Client: Which surface of the target does the binder cover?

Consultant: A strand and its neighbouring loops and helix on a DUF5659 domain-containing protein from Clostridiaceae. The 86-residue minibinder pairs its fourth strand with that strand and lays its first helix alongside. Every structure here, and every gain, loss or tie, is computed rather than measured.

Client: The target sequence is: MYGDFDSPVIKNFKNLYDEGYRCILYEVDKRDNLFTVHLKNFQNEDTRMFKCNPDEGAVLQNYIDRLS

The starting binder is: SLKIVLDFPEVNIWVVIDFDKEKVRIELPGGEMEYDYKVKSQEKIKERLMILLMKNGYSFESSEEIAKMVLKIVKEVIKEVEKENQ

Each round changes the best binder so far, the parent. Binder loop residue Gly30 makes a backbone hydrogen bond with target Lys30. What happens to binding if we go with Gly30 to Tyr?

Consultant: Nothing really; predicted binding is roughly unchanged, so the parent stays. The binder sits differently and the tyrosine finds no lasting partner. The contacts don't explain the tie.

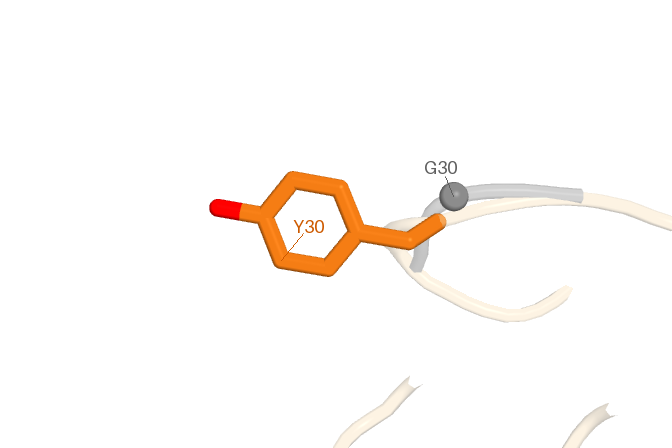
Gly30 to Tyr, with the old binder laid onto the new pose; old side chains are gray, new ones orange and target residues blue, though none is near enough here. Throughout, dashed lines are the polar contacts of just the one model drawn; the text counts only contacts that most of the models share.

Client: Lys23, on the binder's third strand, forms a salt bridge with target Asp65. Say whether Lys23 to Arg raises binding.

Consultant: It doesn't; it lowers predicted binding to the target in this parent, leaving the binder's placement uncertain. Both residues are positive, so charge alone can't explain it.

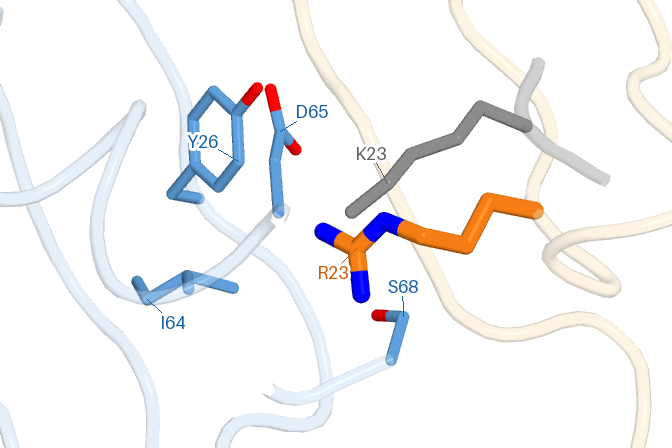
Lys23 to Arg, with target Tyr26, Ile64, Asp65 and Ser68.

Client: Glu32, on the binder's pairing strand, lies against target Val28, their backbones hydrogen-bonded. Is binding worse or better with Glu32 to Phe?

Consultant: Worse, by prediction, with no reliable binding arrangement. A bulky ring may fit poorly beside the paired strands.

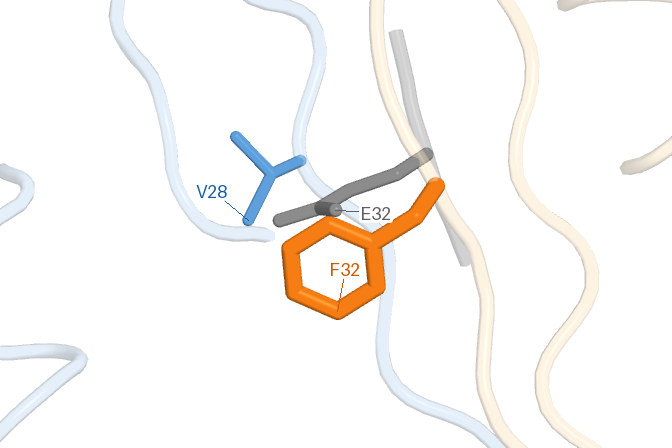
Glu32 to Phe, with target Val28.

Client: Back to binder Lys23 and its bridge to target Asp65. What happens if we go with Lys23 to Phe?

Consultant: Predicted binding gets weaker, and the docking is unclear. The ring presumably can't replace a polar contact.

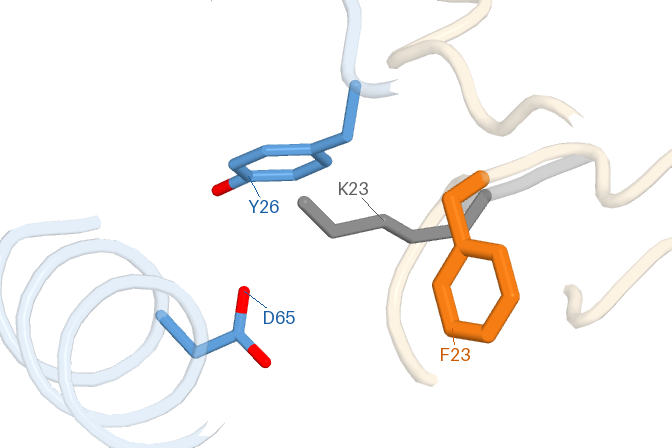
Lys23 to Phe, laid onto the parent's pose, with target Tyr26 and Asp65.

Client: Binder helix residue Arg48 rests on target Leu25 and His38 and forms a salt bridge with Glu27. Say whether Arg48 to Trp raises binding.

Consultant: It doesn't; it lowers predicted binding sharply, and no dependable complex emerges. Arginine offers a flexible stem for the leucine and a charge for the glutamate, a combination tryptophan probably can't match.

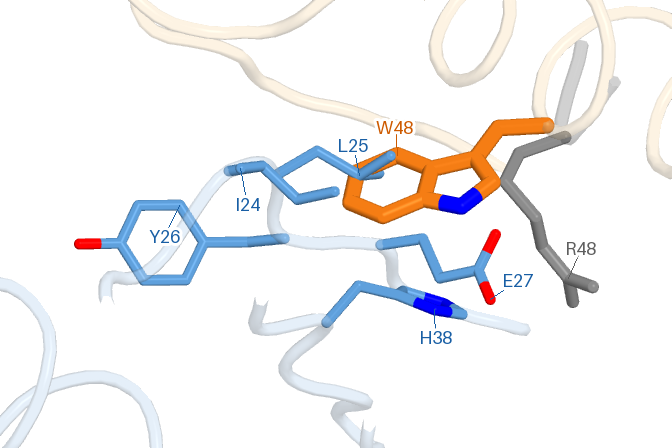
Arg48 to Trp, laid onto the parent's pose, with target Leu25, Glu27 and His38.

Client: Asn56, on the same binder helix, hydrogen-bonds to target Arg31. Is binding worse or better with Asn56 to Gln?

Consultant: Worse, as modelled, and the binder's position becomes doubtful. The extra carbon may put the amide out of line with that arginine.

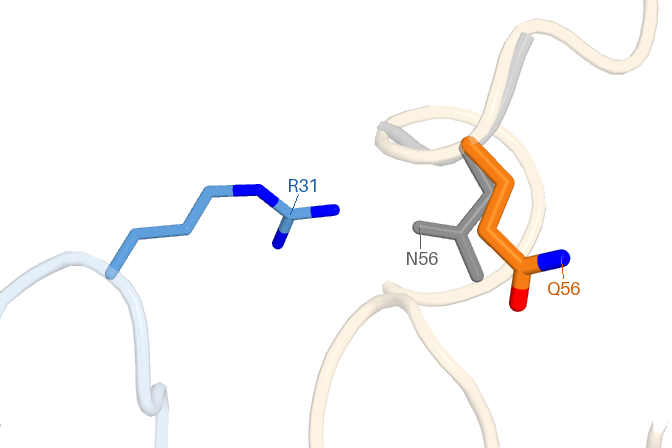
Asn56 to Gln, laid onto the parent's pose, with target Arg31.

Client: Binder strand residue Glu34 pairs backbones with target Tyr26 and hydrogen-bonds to target Gln61. What happens if we go with Glu34 to Asn?

Consultant: Predicted binding improves, and this becomes the parent. Asn34 keeps the backbone bond and trades the Gln61 contact for packing against Tyr26, while binder Met33 leaves target Leu25 and Glu27. A shorter, neutral side chain may sit more comfortably by the ring.

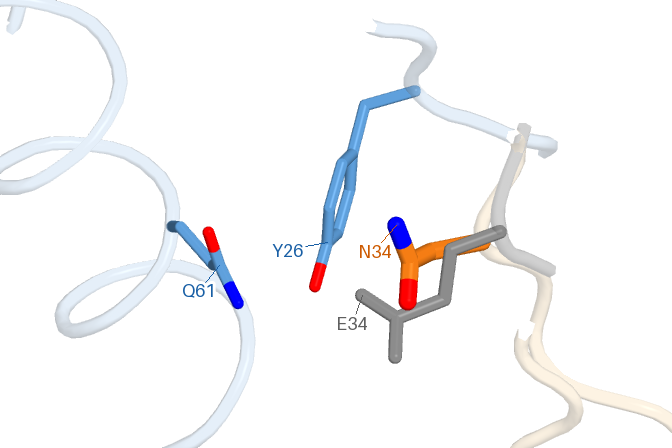
Glu34 to Asn, with target Tyr26 and Gln61.

Client: In this parent, Lys23 touches target Asp65 and still forms the salt bridge. Say whether Lys23 to Arg raises binding here.

Consultant: It does, by a large predicted margin, and it is carried forward. Arg23 swaps the bridge for a hydrogen bond to target Cys23's backbone. Binder Lys21 now bonds to target Asp65's backbone, Asn34 adds a bond to target Tyr26, and Met33 regains target Leu25, though Ser41 leaves target Ile24.

Only binder position 34 differs from the earlier arginine round. Perhaps the glutamate there diverts the arginine, whereas asparagine leaves it free to reach the target.

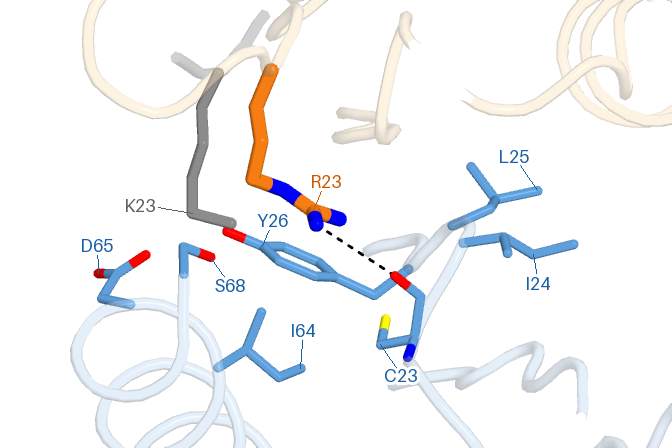
Lys23 to Arg, with target Cys23, Tyr26 and Asp65.

Client: Binder helix residue Ile45 leans on target Leu25. Is binding worse or better with Ile45 to Val?

Consultant: Worse, in the prediction. Valine only grazes Leu25, and binder Lys44 loses that leucine too. Being a carbon smaller probably loosens the hydrophobic packing.

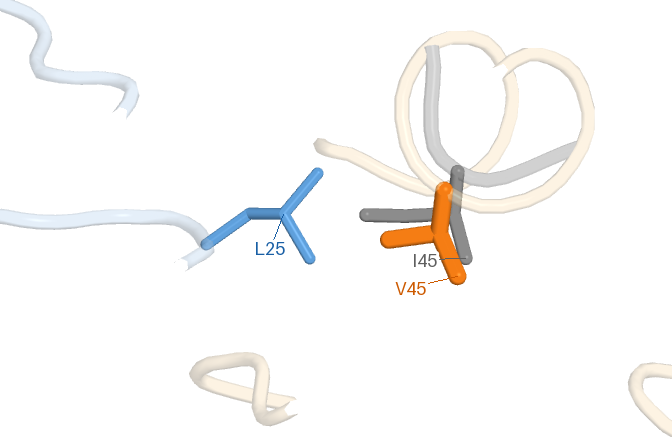
Ile45 to Val, with target Leu25.

Client: Binder Glu32 pairs with target Val28, while Arg48 covers target Leu25 and bridges to Glu27. What happens if we go with Glu32 to Asn and Arg48 to Ser?

Consultant: Predicted binding gets much weaker. Asn32 keeps its position's contacts. Ser48 hydrogen-bonds to Glu27, but the salt bridge goes, and both it and binder Ile45 lose Leu25. That points toward the serine, though neither change is isolated.

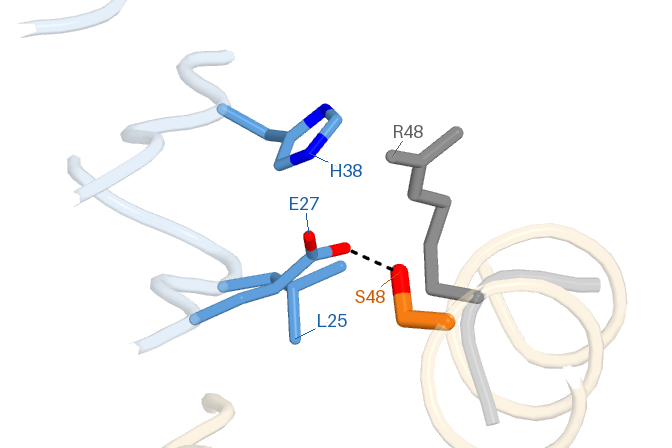
Arg48 to Ser, with target Leu25, Glu27 and His38.

Client: Binder Asn56 still bonds to target Arg31. Say whether Asn56 to Tyr raises binding.

Consultant: It doesn't; computed binding falls steeply. Tyrosine makes no stable contact, and binder Lys21 and Arg23 lose their bonds to the target backbone. Its bulk may disturb the fit well beyond the site.

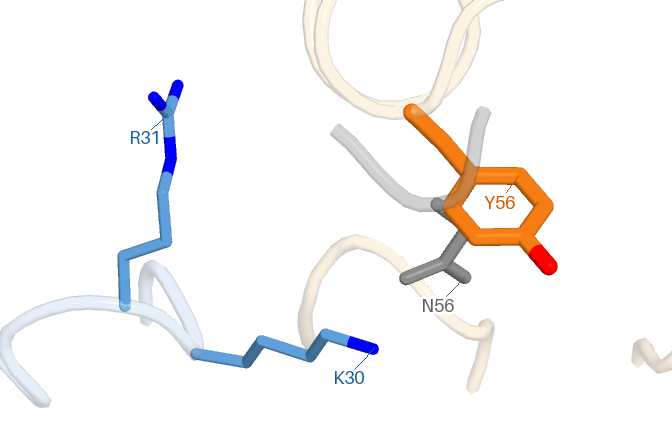
Asn56 to Tyr, with target Lys30 and Arg31.

Client: Binder strand residue Gly31 brushes target Val28 and Lys30, and Ile45 meets target Leu25. Is binding worse or better with Gly31 to Glu plus Ile45 to Leu?

Consultant: Far worse, as predicted, with no trustworthy placement. Glutamate might crowd the strand pairing, or leucine might have the wrong shape; this round can't separate them.

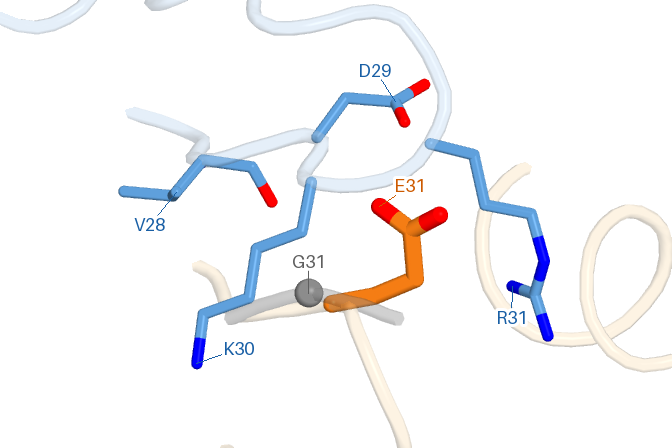
Gly31 to Glu, laid onto the parent's pose, with target Val28, Asp29, Lys30 and Arg31.

Client: Binder Arg23 bonds to target Cys23's backbone, and loop residue Pro29 skims target Arg31. What happens if we go with Arg23 to Leu and Pro29 to Val?

Consultant: Expected binding gets much weaker. Val29 still skims Arg31, but Leu23 only grazes target Tyr26, and binder Lys21 and Asn34 each lose a hydrogen bond. Removing arginine's hydrogen-bond donors is a plausible cause, though proline's stiffness may matter too.

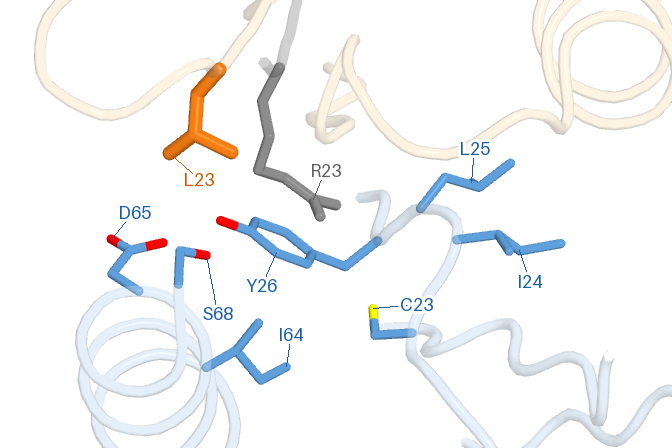
Arg23 to Leu, with target Cys23, Tyr26 and Asp65.

Client: On the binder's pairing strand, Glu32 sits against target Val28 and Tyr35 against target Leu25. Say whether Glu32 to Trp with Tyr35 to Leu raises binding.

Consultant: It doesn't; it greatly lowers predicted binding. Trp32 keeps Val28 and adds target Tyr26, but Leu35 hardly reaches Leu25. The binder shifts, and its Lys21, Arg23 and Asn34 lose hydrogen bonds. Either change could cause the shift, which apparently outweighs the added packing.

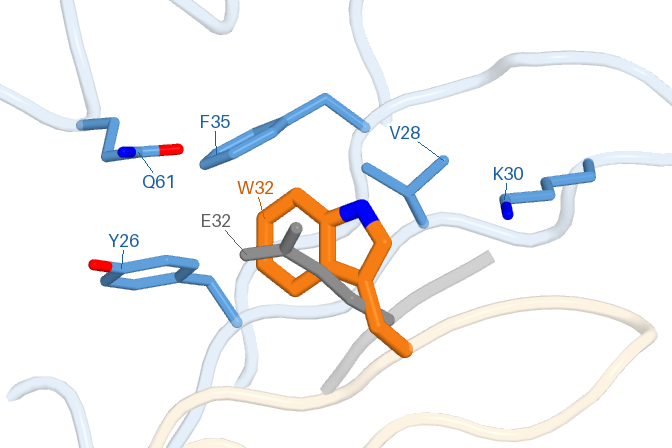
Glu32 to Trp, with target Tyr26, Val28 and Gln61.

Client: Binder Met33 touches target Leu25, and Asn34 bonds to target Tyr26. Is binding worse or better with Met33 to Leu and Asn34 back to Glu?

Consultant: Much worse, by prediction. Leu33 reaches target Leu25 and Glu27, and Glu34 keeps the backbone pairing but not the extra Tyr26 bond. Binder Lys21, Arg23 and Asp36 lose their bonds to the target backbone. This fits Arg23 depending on Asn34, although leucine may contribute.

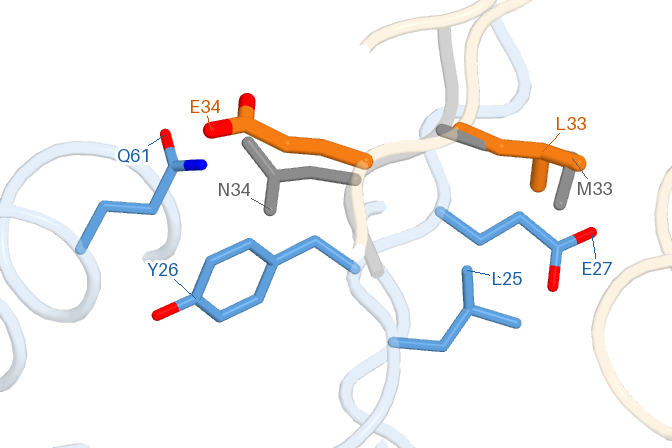
Asn34 to Glu and Met33 to Leu, with target Leu25, Tyr26, Glu27 and Gln61.

Client: Binder helix residue Lys55 forms salt bridges with target Asp29 and Asp32. What happens if we go with Lys55 to Val?

Consultant: Modelled binding gets far weaker, and the complex is poorly defined. Short, uncharged valine presumably leaves those aspartates without their partner.

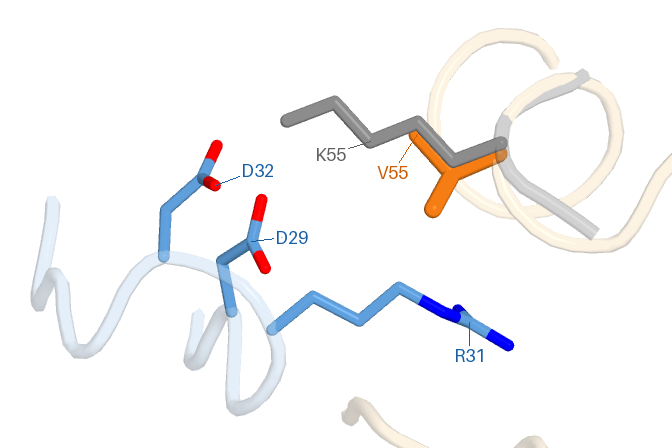
Lys55 to Val, laid onto the parent's pose, with target Asp29, Arg31 and Asp32.

Client: Binder loop residue Lys40 has no lasting contact, and helix residue Lys44 lies on target Leu25 and His38. Say whether Lys40 to Thr with Lys44 to Phe raises binding.

Consultant: It does, in the prediction, and both join the parent. Thr40 nestles against target Ile24 and bonds to its backbone, while Phe44 covers Ile24, Leu25 and His38. Binder Met33 and Ile45 give up Leu25. This largely hydrophobic patch probably suits the new pair better than lysines, but neither earns the credit alone.

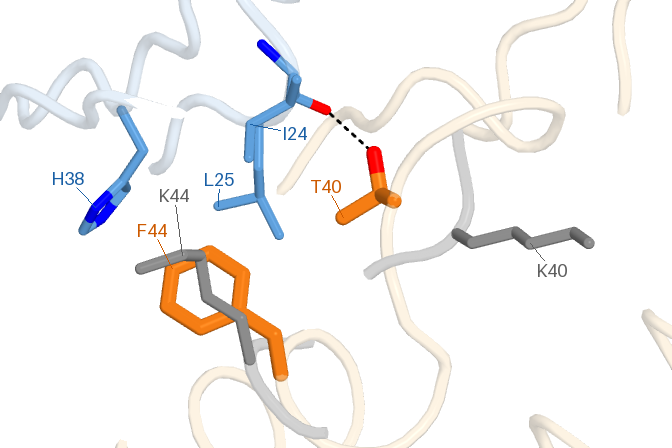
Lys44 to Phe and Lys40 to Thr, with target Ile24, Leu25 and His38.

Client: This parent retains the bond from Asn56 to target Arg31. Is binding worse or better with Asn56 to Gln now?

Consultant: Neither; predicted binding is about the same, and the parent stays. The Arg31 bond goes, and binder Met33 leaves target Glu27. Better packing elsewhere may cushion a change that hurts the starting design.

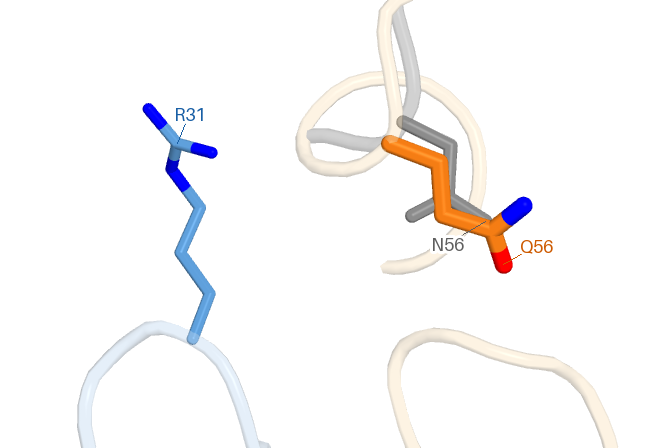
Asn56 to Gln, with target Arg31.

Client: Binder Tyr35 rests on target Leu25. What happens if we go with Tyr35 to Phe?

Consultant: Nothing really; computed binding is roughly level, so tyrosine stays. Phenylalanine keeps Leu25, and binder Met33 moves from target Glu27 to Leu25. The hydroxyl seems dispensable.

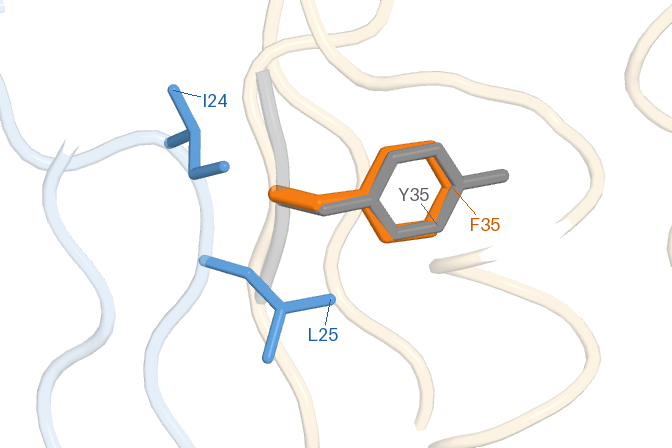
Tyr35 to Phe, with target Ile24 and Leu25.

Client: Which design is best overall?

Consultant: The one carrying Lys23 to Arg, Glu34 to Asn, Lys40 to Thr and Lys44 to Phe. It is predicted to bind far better than the start, with a confidently modelled interface.

Its sequence is: SLKIVLDFPEVNIWVVIDFDKERVRIELPGGEMNYDYKVTSQEFIKERLMILLMKNGYSFESSEEIAKMVLKIVKEVIKEVEKENQ

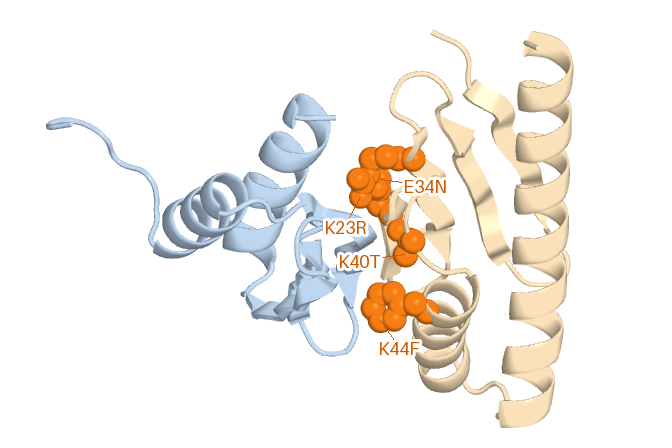
The whole final complex, target pale blue and binder pale orange, with side chains that differ from the start as orange spheres.

Client: What does this target want from a binder?

Consultant: The predictions favor backbone pairing from binder positions 30, 32, 34 and 36 to target Lys30, Val28, Tyr26 and Ile24. Small, neutral Asn34 suits Tyr26, and in its company Arg23 reaches the target's Cys23 backbone.

They favor covering target Ile24, Leu25 and His38 with binder Thr40 and Phe44 together, supported by an aromatic ring at 35 and isoleucine at 45. The binder helix should offer long, positive side chains, Arg48 for target Glu27 and Lys55 for target Asp29 and Asp32, plus a small amide at 56 for target Arg31.

In the binder, they disfavor removing those positive charges, large rings at 32 or 56, hydrophobic residues at 23, and Glu34 alongside Arg23. Some of that evidence comes from paired changes, and the same change can fare differently in a different parent.